# Mutating a minibinder against an Oligoflexus nucleotidyltransferase family protein

The target was a nucleotidyltransferase family protein from Oligoflexus.

Target sequence: MAIKISFDAQQLQEFCEEQKVKRLALFGSVLRDDFSPNSDIDVLVEFEEGQTPSLLWWPDMLERLSKIFGGRKVDLVTLKSLNPRLKPIVLAEAVNQYVQKR

Starting minibinder sequence: QEEEDEDEDEFEEEEEREFREFYRQQEDGLFRQFRKAFRKFRRAKKNGDLEEYEYTRELFERFLKNMEYLRKRFKKDLEYFRKYRR

Every effect reported here rests on a model's assessment of a predicted interface, so structures and outcomes alike were computed, not measured.

## Y23M + Q33N + D77P

Y23M + Q33N + D77P was predicted to impair binding severely relative to the starting design, which remained the baseline. Originally, binder Q33 hydrogen-bonded to target S54 and touched L55, binder D77 rested against target L86, and binder Y23 grazed target N83. The variant could not be placed reliably. Proline may have disrupted the binder's second helix, although its effect was not isolated.

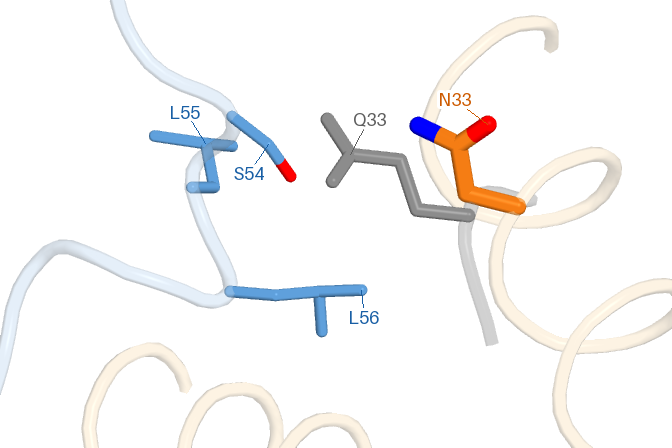
Q33N, with the variant laid onto the baseline pose: old side chain gray, new side chain orange, and target S54, L55 and L56 blue. Here and below, any dashes link polar atoms that lie close in one sampled model; the text goes by what most predictions agree on, which may be fewer bonds.

## Q33W + Y84D + R85L

Q33W + Y84D + R85L was a poorer predicted binder. Tryptophan reached target L55 and L56 but gave up glutamine's hydrogen bond to S54. Binder position 84 exchanged target R32 for I89, and position 85 lost its faint contact. Contacts with target W57 and W58 also disappeared, so the added bulk apparently did not repay the losses.

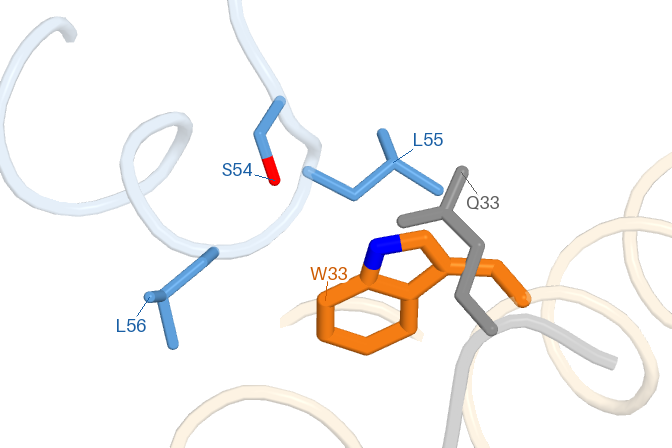
Q33W beside target S54, L55 and L56.

## Q33N + Y69F + Y84W

The calculation disfavored Q33N + Y69F + Y84W. Asparagine, shorter than glutamine, no longer bonded to target S54. Without its hydroxyl, binder residue 69 lost a hydrogen bond to the target L76 backbone, and it also left W58. Binder W84 met target I89 instead of R32. The missing hydrogen bonds offered a plausible explanation.

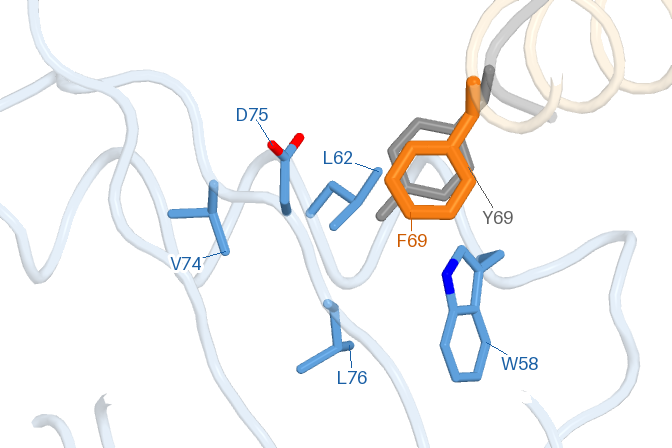
Y69F with target W58, L62, D75 and L76.

## E18D + F19H

With E18D + F19H, the design was predicted to bind much more weakly. In the baseline, binder E18 formed a salt bridge with target R85, while binder F19 lay against target N83 and R85. A shorter acid and a smaller, more polar ring may have served this patch poorly, but no dependable pose emerged to confirm it.

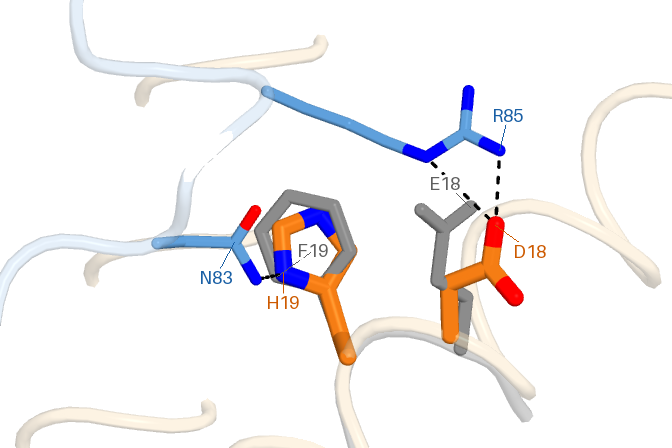
E18D and F19H near target N83 and R85.

## F19Y + L59F

F19Y + L59F was strongly disfavored by the calculation. Both mutations enlarged interface residues: binder F19 had contacted target N83 and R85, and binder L59 had contacted target L56. The modelled complex was too uncertain to show why such conservative changes cost so much.

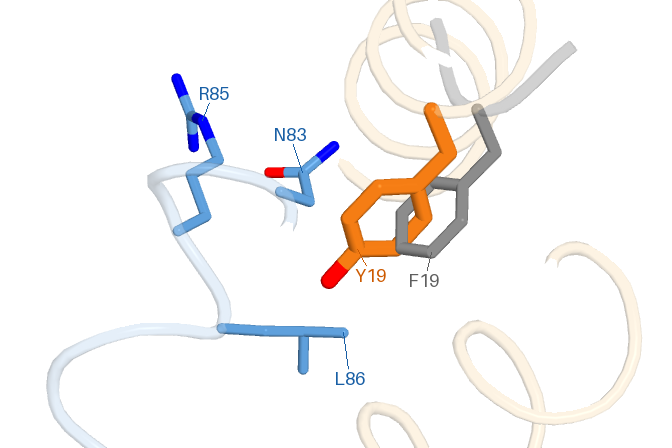
F19Y alongside target N83, R85 and L86.

## F34I + L59W + Y80F

F34I + L59W + Y80F left predicted binding essentially unchanged and was not kept. Binder W59 extended from target L56 to W57, while position 34 made no lasting contact. Binder F80 lost tyrosine's hydrogen bond to target E93 and its contact with G28, but added F27 and V90 to L86 and I89. Gains and losses may have balanced.

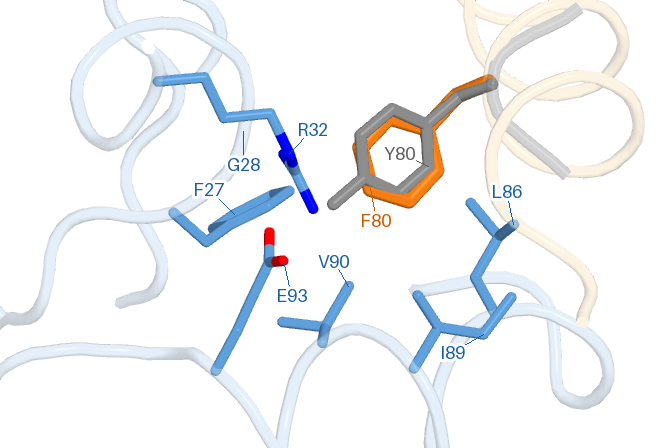
Y80F among target F27, G28, L86, I89, V90 and E93.

## L59N + R73Y + Y80I

L59N + R73Y + Y80I gave a far poorer predicted binder, with no trustworthy placement. It removed the leucine next to target L56, the arginine paired with target D42 and D75, and the tyrosine bonded to target E93. Losing a positive charge beside acidic residues was one possible cause.

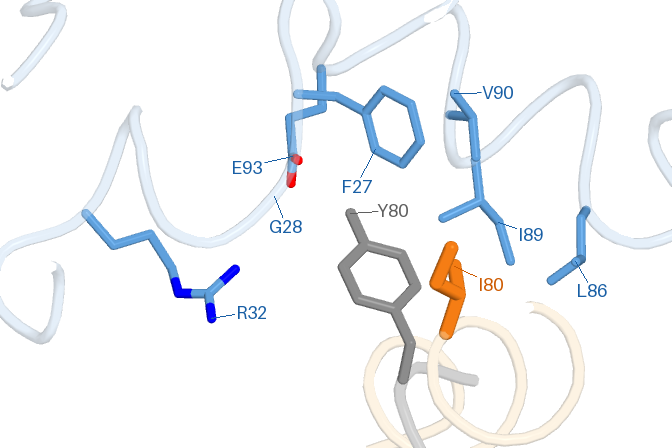
Y80I with target G28, L86, I89 and E93.

## G29L + K72R

G29L + K72R was predicted to improve binding and became the baseline. Leucine supplied a hydrophobic contact with target L55 where glycine had made none, and it is also generally the better helix former. Binder R72 remained near the like charge of target K73 but formed salt bridges with D40 and D75. Either mutation could have contributed.

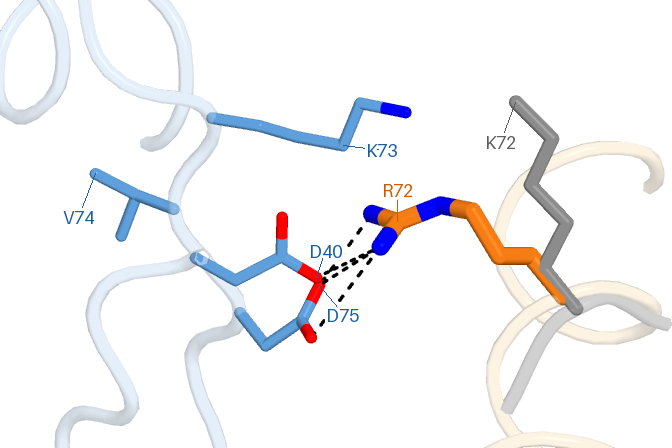
K72R near target D40, K73 and D75.

## F22K + L29Q + F34A

Much weaker binding was predicted for F22K + L29Q + F34A. Binder F22 had covered target S81, L82, N83 and P84; lysine retained only S81, adding a hydrogen bond to the target K80 backbone. Binder Q29 still met target L55, but A34 largely withdrew from target L56. New polar contacts apparently could not replace the lost hydrophobic packing.

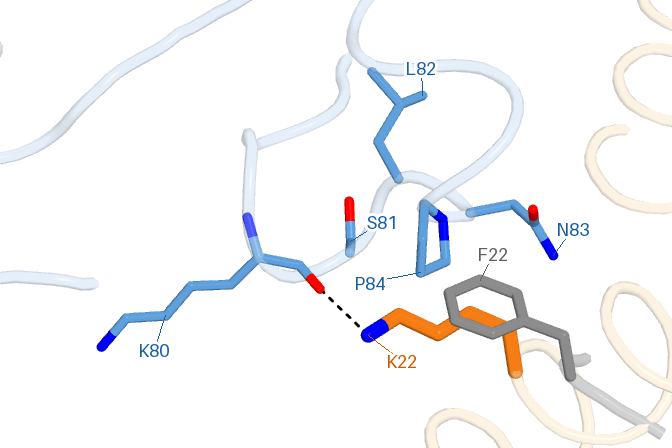
F22K against target K80 through P84.

## R73Y + D77F + Y84R

The calculation heavily disfavored R73Y + D77F + Y84R and found no convincing pose. Binder R73 had paired with target D42 and D75, binder D77 had touched target L86, and binder Y84 had met target R32 and I89. Lost salt bridges, crowding by the new rings, or repulsion from target R32 were all possible causes.

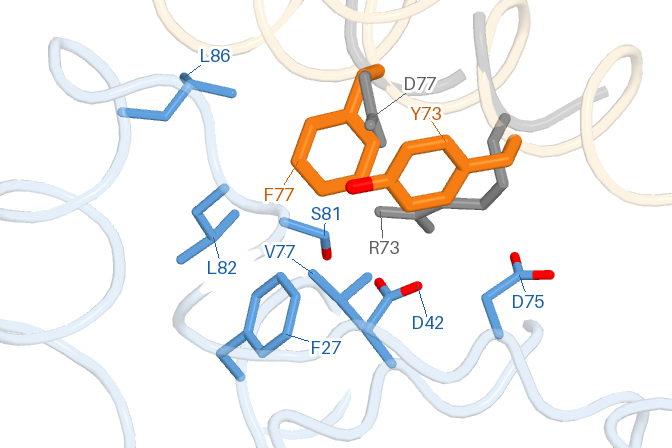
R73Y and D77F with target D42, D75, S81 and L86.

## E15L + Q26L + Y84M

E15L + Q26L + Y84M was predicted to bind more tightly and was carried forward. Binder L15 and L26 turned glancing encounters with target R85 and S81, respectively, into steady packing. Binder M84 kept target I89 but released R32. Even polar residues offer carbon surface, so the leucines may have helped by covering it.

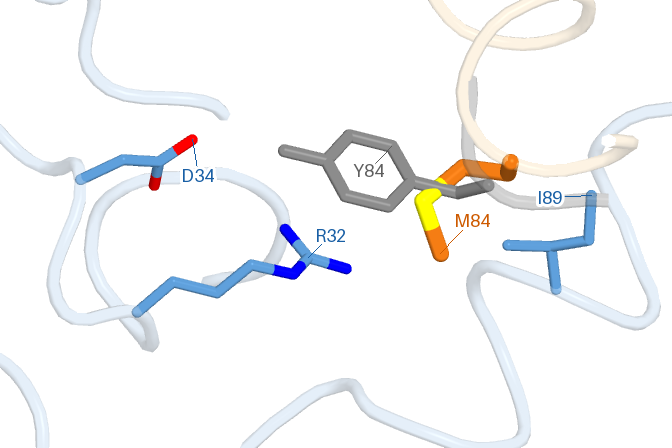
Y84M with target R32, D34 and I89.

## Y69I + F81I

Y69I + F81I was predicted to impair binding. Binder I69 retained target L62 but lost W58, D75 and the hydrogen bond to the L76 backbone. Binder I81 kept target R85 and L86 but lost I89. Short, branched isoleucine seemed to lack the reach of the aromatic rings.

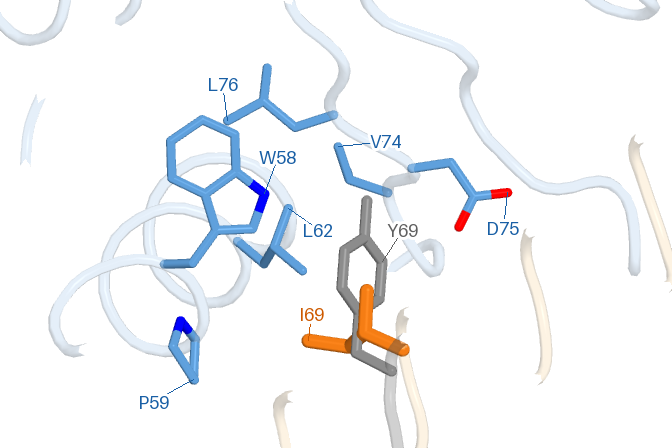
Y69I among target W58, L62, D75 and L76.

## Q33H + F81I

A poorer predicted binder resulted from Q33H + F81I. Histidine preserved the hydrogen bond to target S54, but not the one that glutamine made to the L55 backbone in this baseline. Binder I81 held only target L86, losing R85 and I89. The recurrence of F81I cast suspicion on it without isolating its effect.

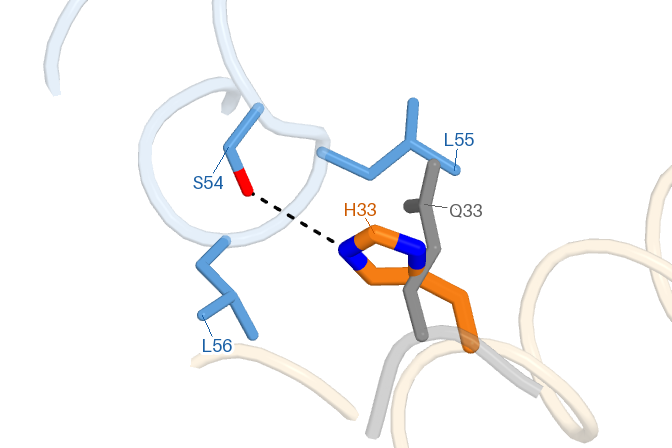
Q33H beside target S54, L55 and L56.

## F11R + L30A

F11R + L30A was favored by the calculation and became the baseline. Binder position 11 lost a marginal contact with target R85, and A30 kept target L55 while giving up L56. These contacts did not explain the gain.

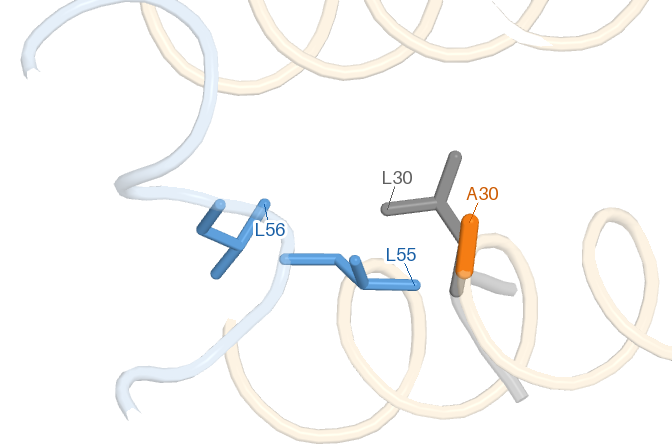
L30A next to target L55 and L56.

## F19D + A44S + Y80F

F19D + A44S + Y80F was a better predicted binder and was adopted. Binder D19 replaced aromatic packing with a hydrogen bond to target N83 and a salt bridge to R85, which binder E18 no longer engaged. Binder D77 also gained a hydrogen bond to target N83. Binder F80 lay against target L86 and I89, giving up G28 and E93, while binder S44 made no stable contact. The new polar network was a plausible, though unseparated, source of the gain.

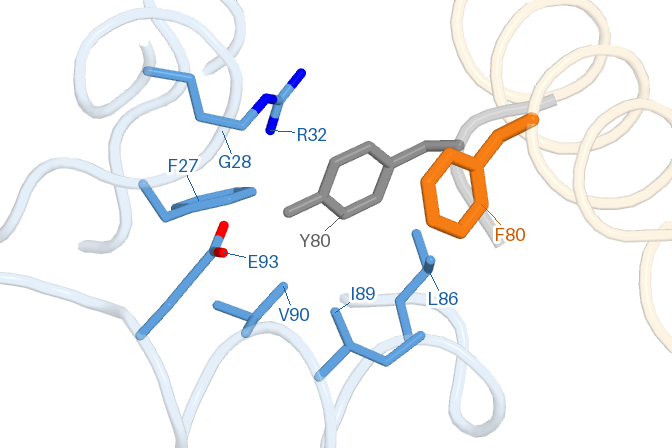
Y80F near target G28, L86, I89 and E93.

## D7A + R73L

D7A + R73L was predicted to impair binding greatly. In this baseline, binder R73 hydrogen-bonded to the target S81 backbone; leucine instead lay against target D75 and V77. Binder position 7 had no persistent contact in either form, so the likelier cause was exchanging a charged hydrogen-bond donor for a nonpolar group beside an acid.

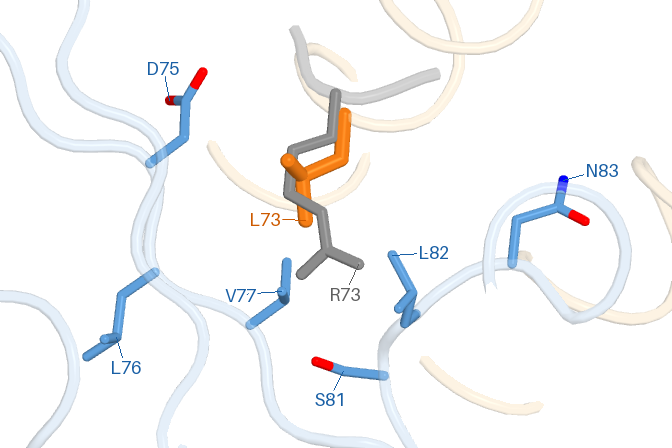
R73L with target D75, V77 and S81.

## D19F + Y69I + R73L

D19F + Y69I + R73L was predicted to bind more weakly. Binder F19 restored packing against target N83 and R85, and binder I69 and L73 both reached target W58. However, aspartate's polar contacts and the hydrogen bonds to the target L76 and S81 backbones were gone. Nonpolar contact appeared to be an inadequate substitute.

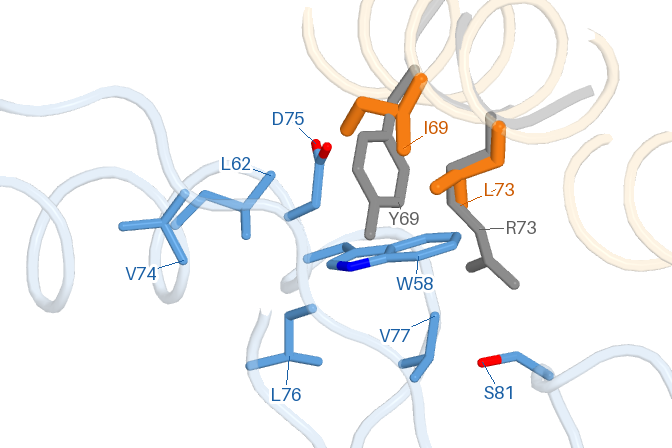
Y69I and R73L among target W58, L62, D75, L76 and S81.

## D19F + L64R + R73L

The calculation disfavored D19F + L64R + R73L. Binder L73 again traded the bond to target S81 for contact with D75 and V77, and target N83 lost its hydrogen bonds from binder positions 19 and 77. Binder R64 stayed out of steady contact. As in the preceding variant, binder E18 regained its salt bridge with target R85, perhaps softening the loss compared with D7A + R73L.

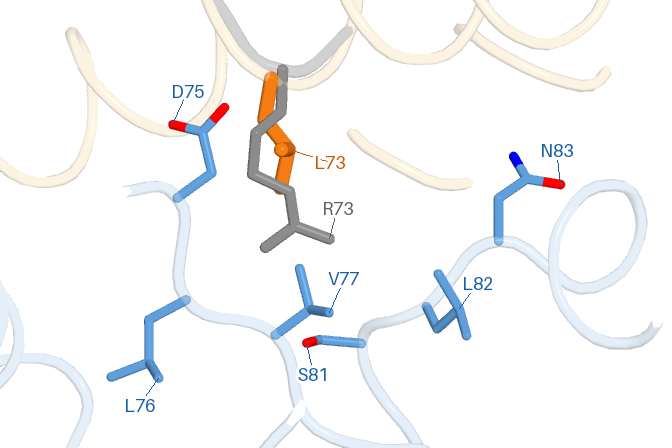
R73L beside target D75, V77, S81 and N83.

## K65W + N66M

K65W + N66M made little difference to predicted binding and was not retained. Binder W65 added target L62 to its contact with P59. Binder M66 lost asparagine's hydrogen bond to the target L55 backbone and exchanged P59 for W58. On this hydrophobic helix, added packing may have offset the lost bond.

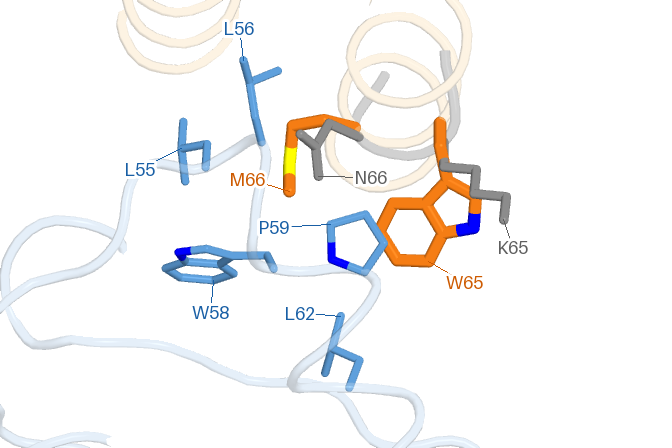
K65W and N66M with target L55, W58, P59 and L62.

## The resulting design

The best design was the baseline established by F19D + A44S + Y80F, a far better predicted binder than the start, with a confidently modelled interface. It carried F11R + E15L + F19D + Q26L + G29L + L30A + A44S + K72R + Y80F + Y84M.

Final sequence: QEEEDEDEDEREEELEREDREFYRQLEDLAFRQFRKAFRKFRRSKKNGDLEEYEYTRELFERFLKNMEYLRRRFKKDLEFFRKMRR

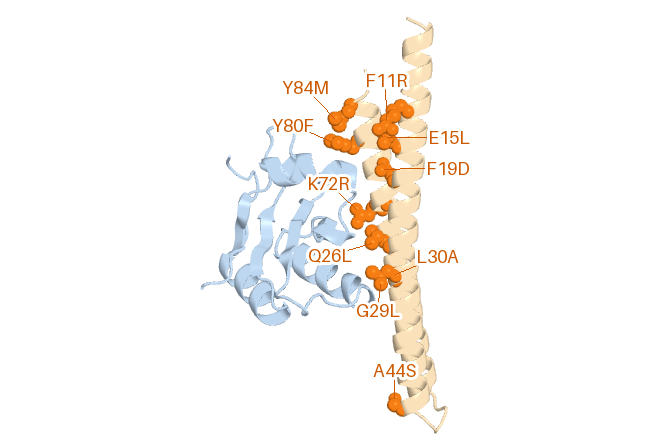
The final complex, with the target pale blue, the binder pale orange, and side chains that differ from the start as orange spheres.

## What the target wants from a binder

Because mutations came in groups, these preferences are inferences. Along target S54 to L62, the predictions favored hydrophobic contact anchored by hydrogen bonds: binder L29 against target L55, binder Q33 bonded to target S54 and L55, and binder Y69 reaching from target W58 and L62 to the L76 backbone. Binder R62, never varied, paired with target D60.

At target D40, D42 and D75, the favored designs presented positive charge. Binder K76 supplied the final salt bridges, whereas those of R72 did not persist. Nearby, binder R73 donated a hydrogen bond to the target S81 backbone.

Along target S81 to I89, the predictions favored aromatic rings at binder positions 22, 80 and 81 and leucines at 15 and 26. Binder acids complemented them, with D19 and D77 engaging target N83, and binder E12 and D19 pairing with target R85.

The predictions argued against proline within the second helix, histidine or tyrosine at binder position 19, and replacing binder F22, Q33, Y69, R73 or F81. Every variant containing such a change was disfavored.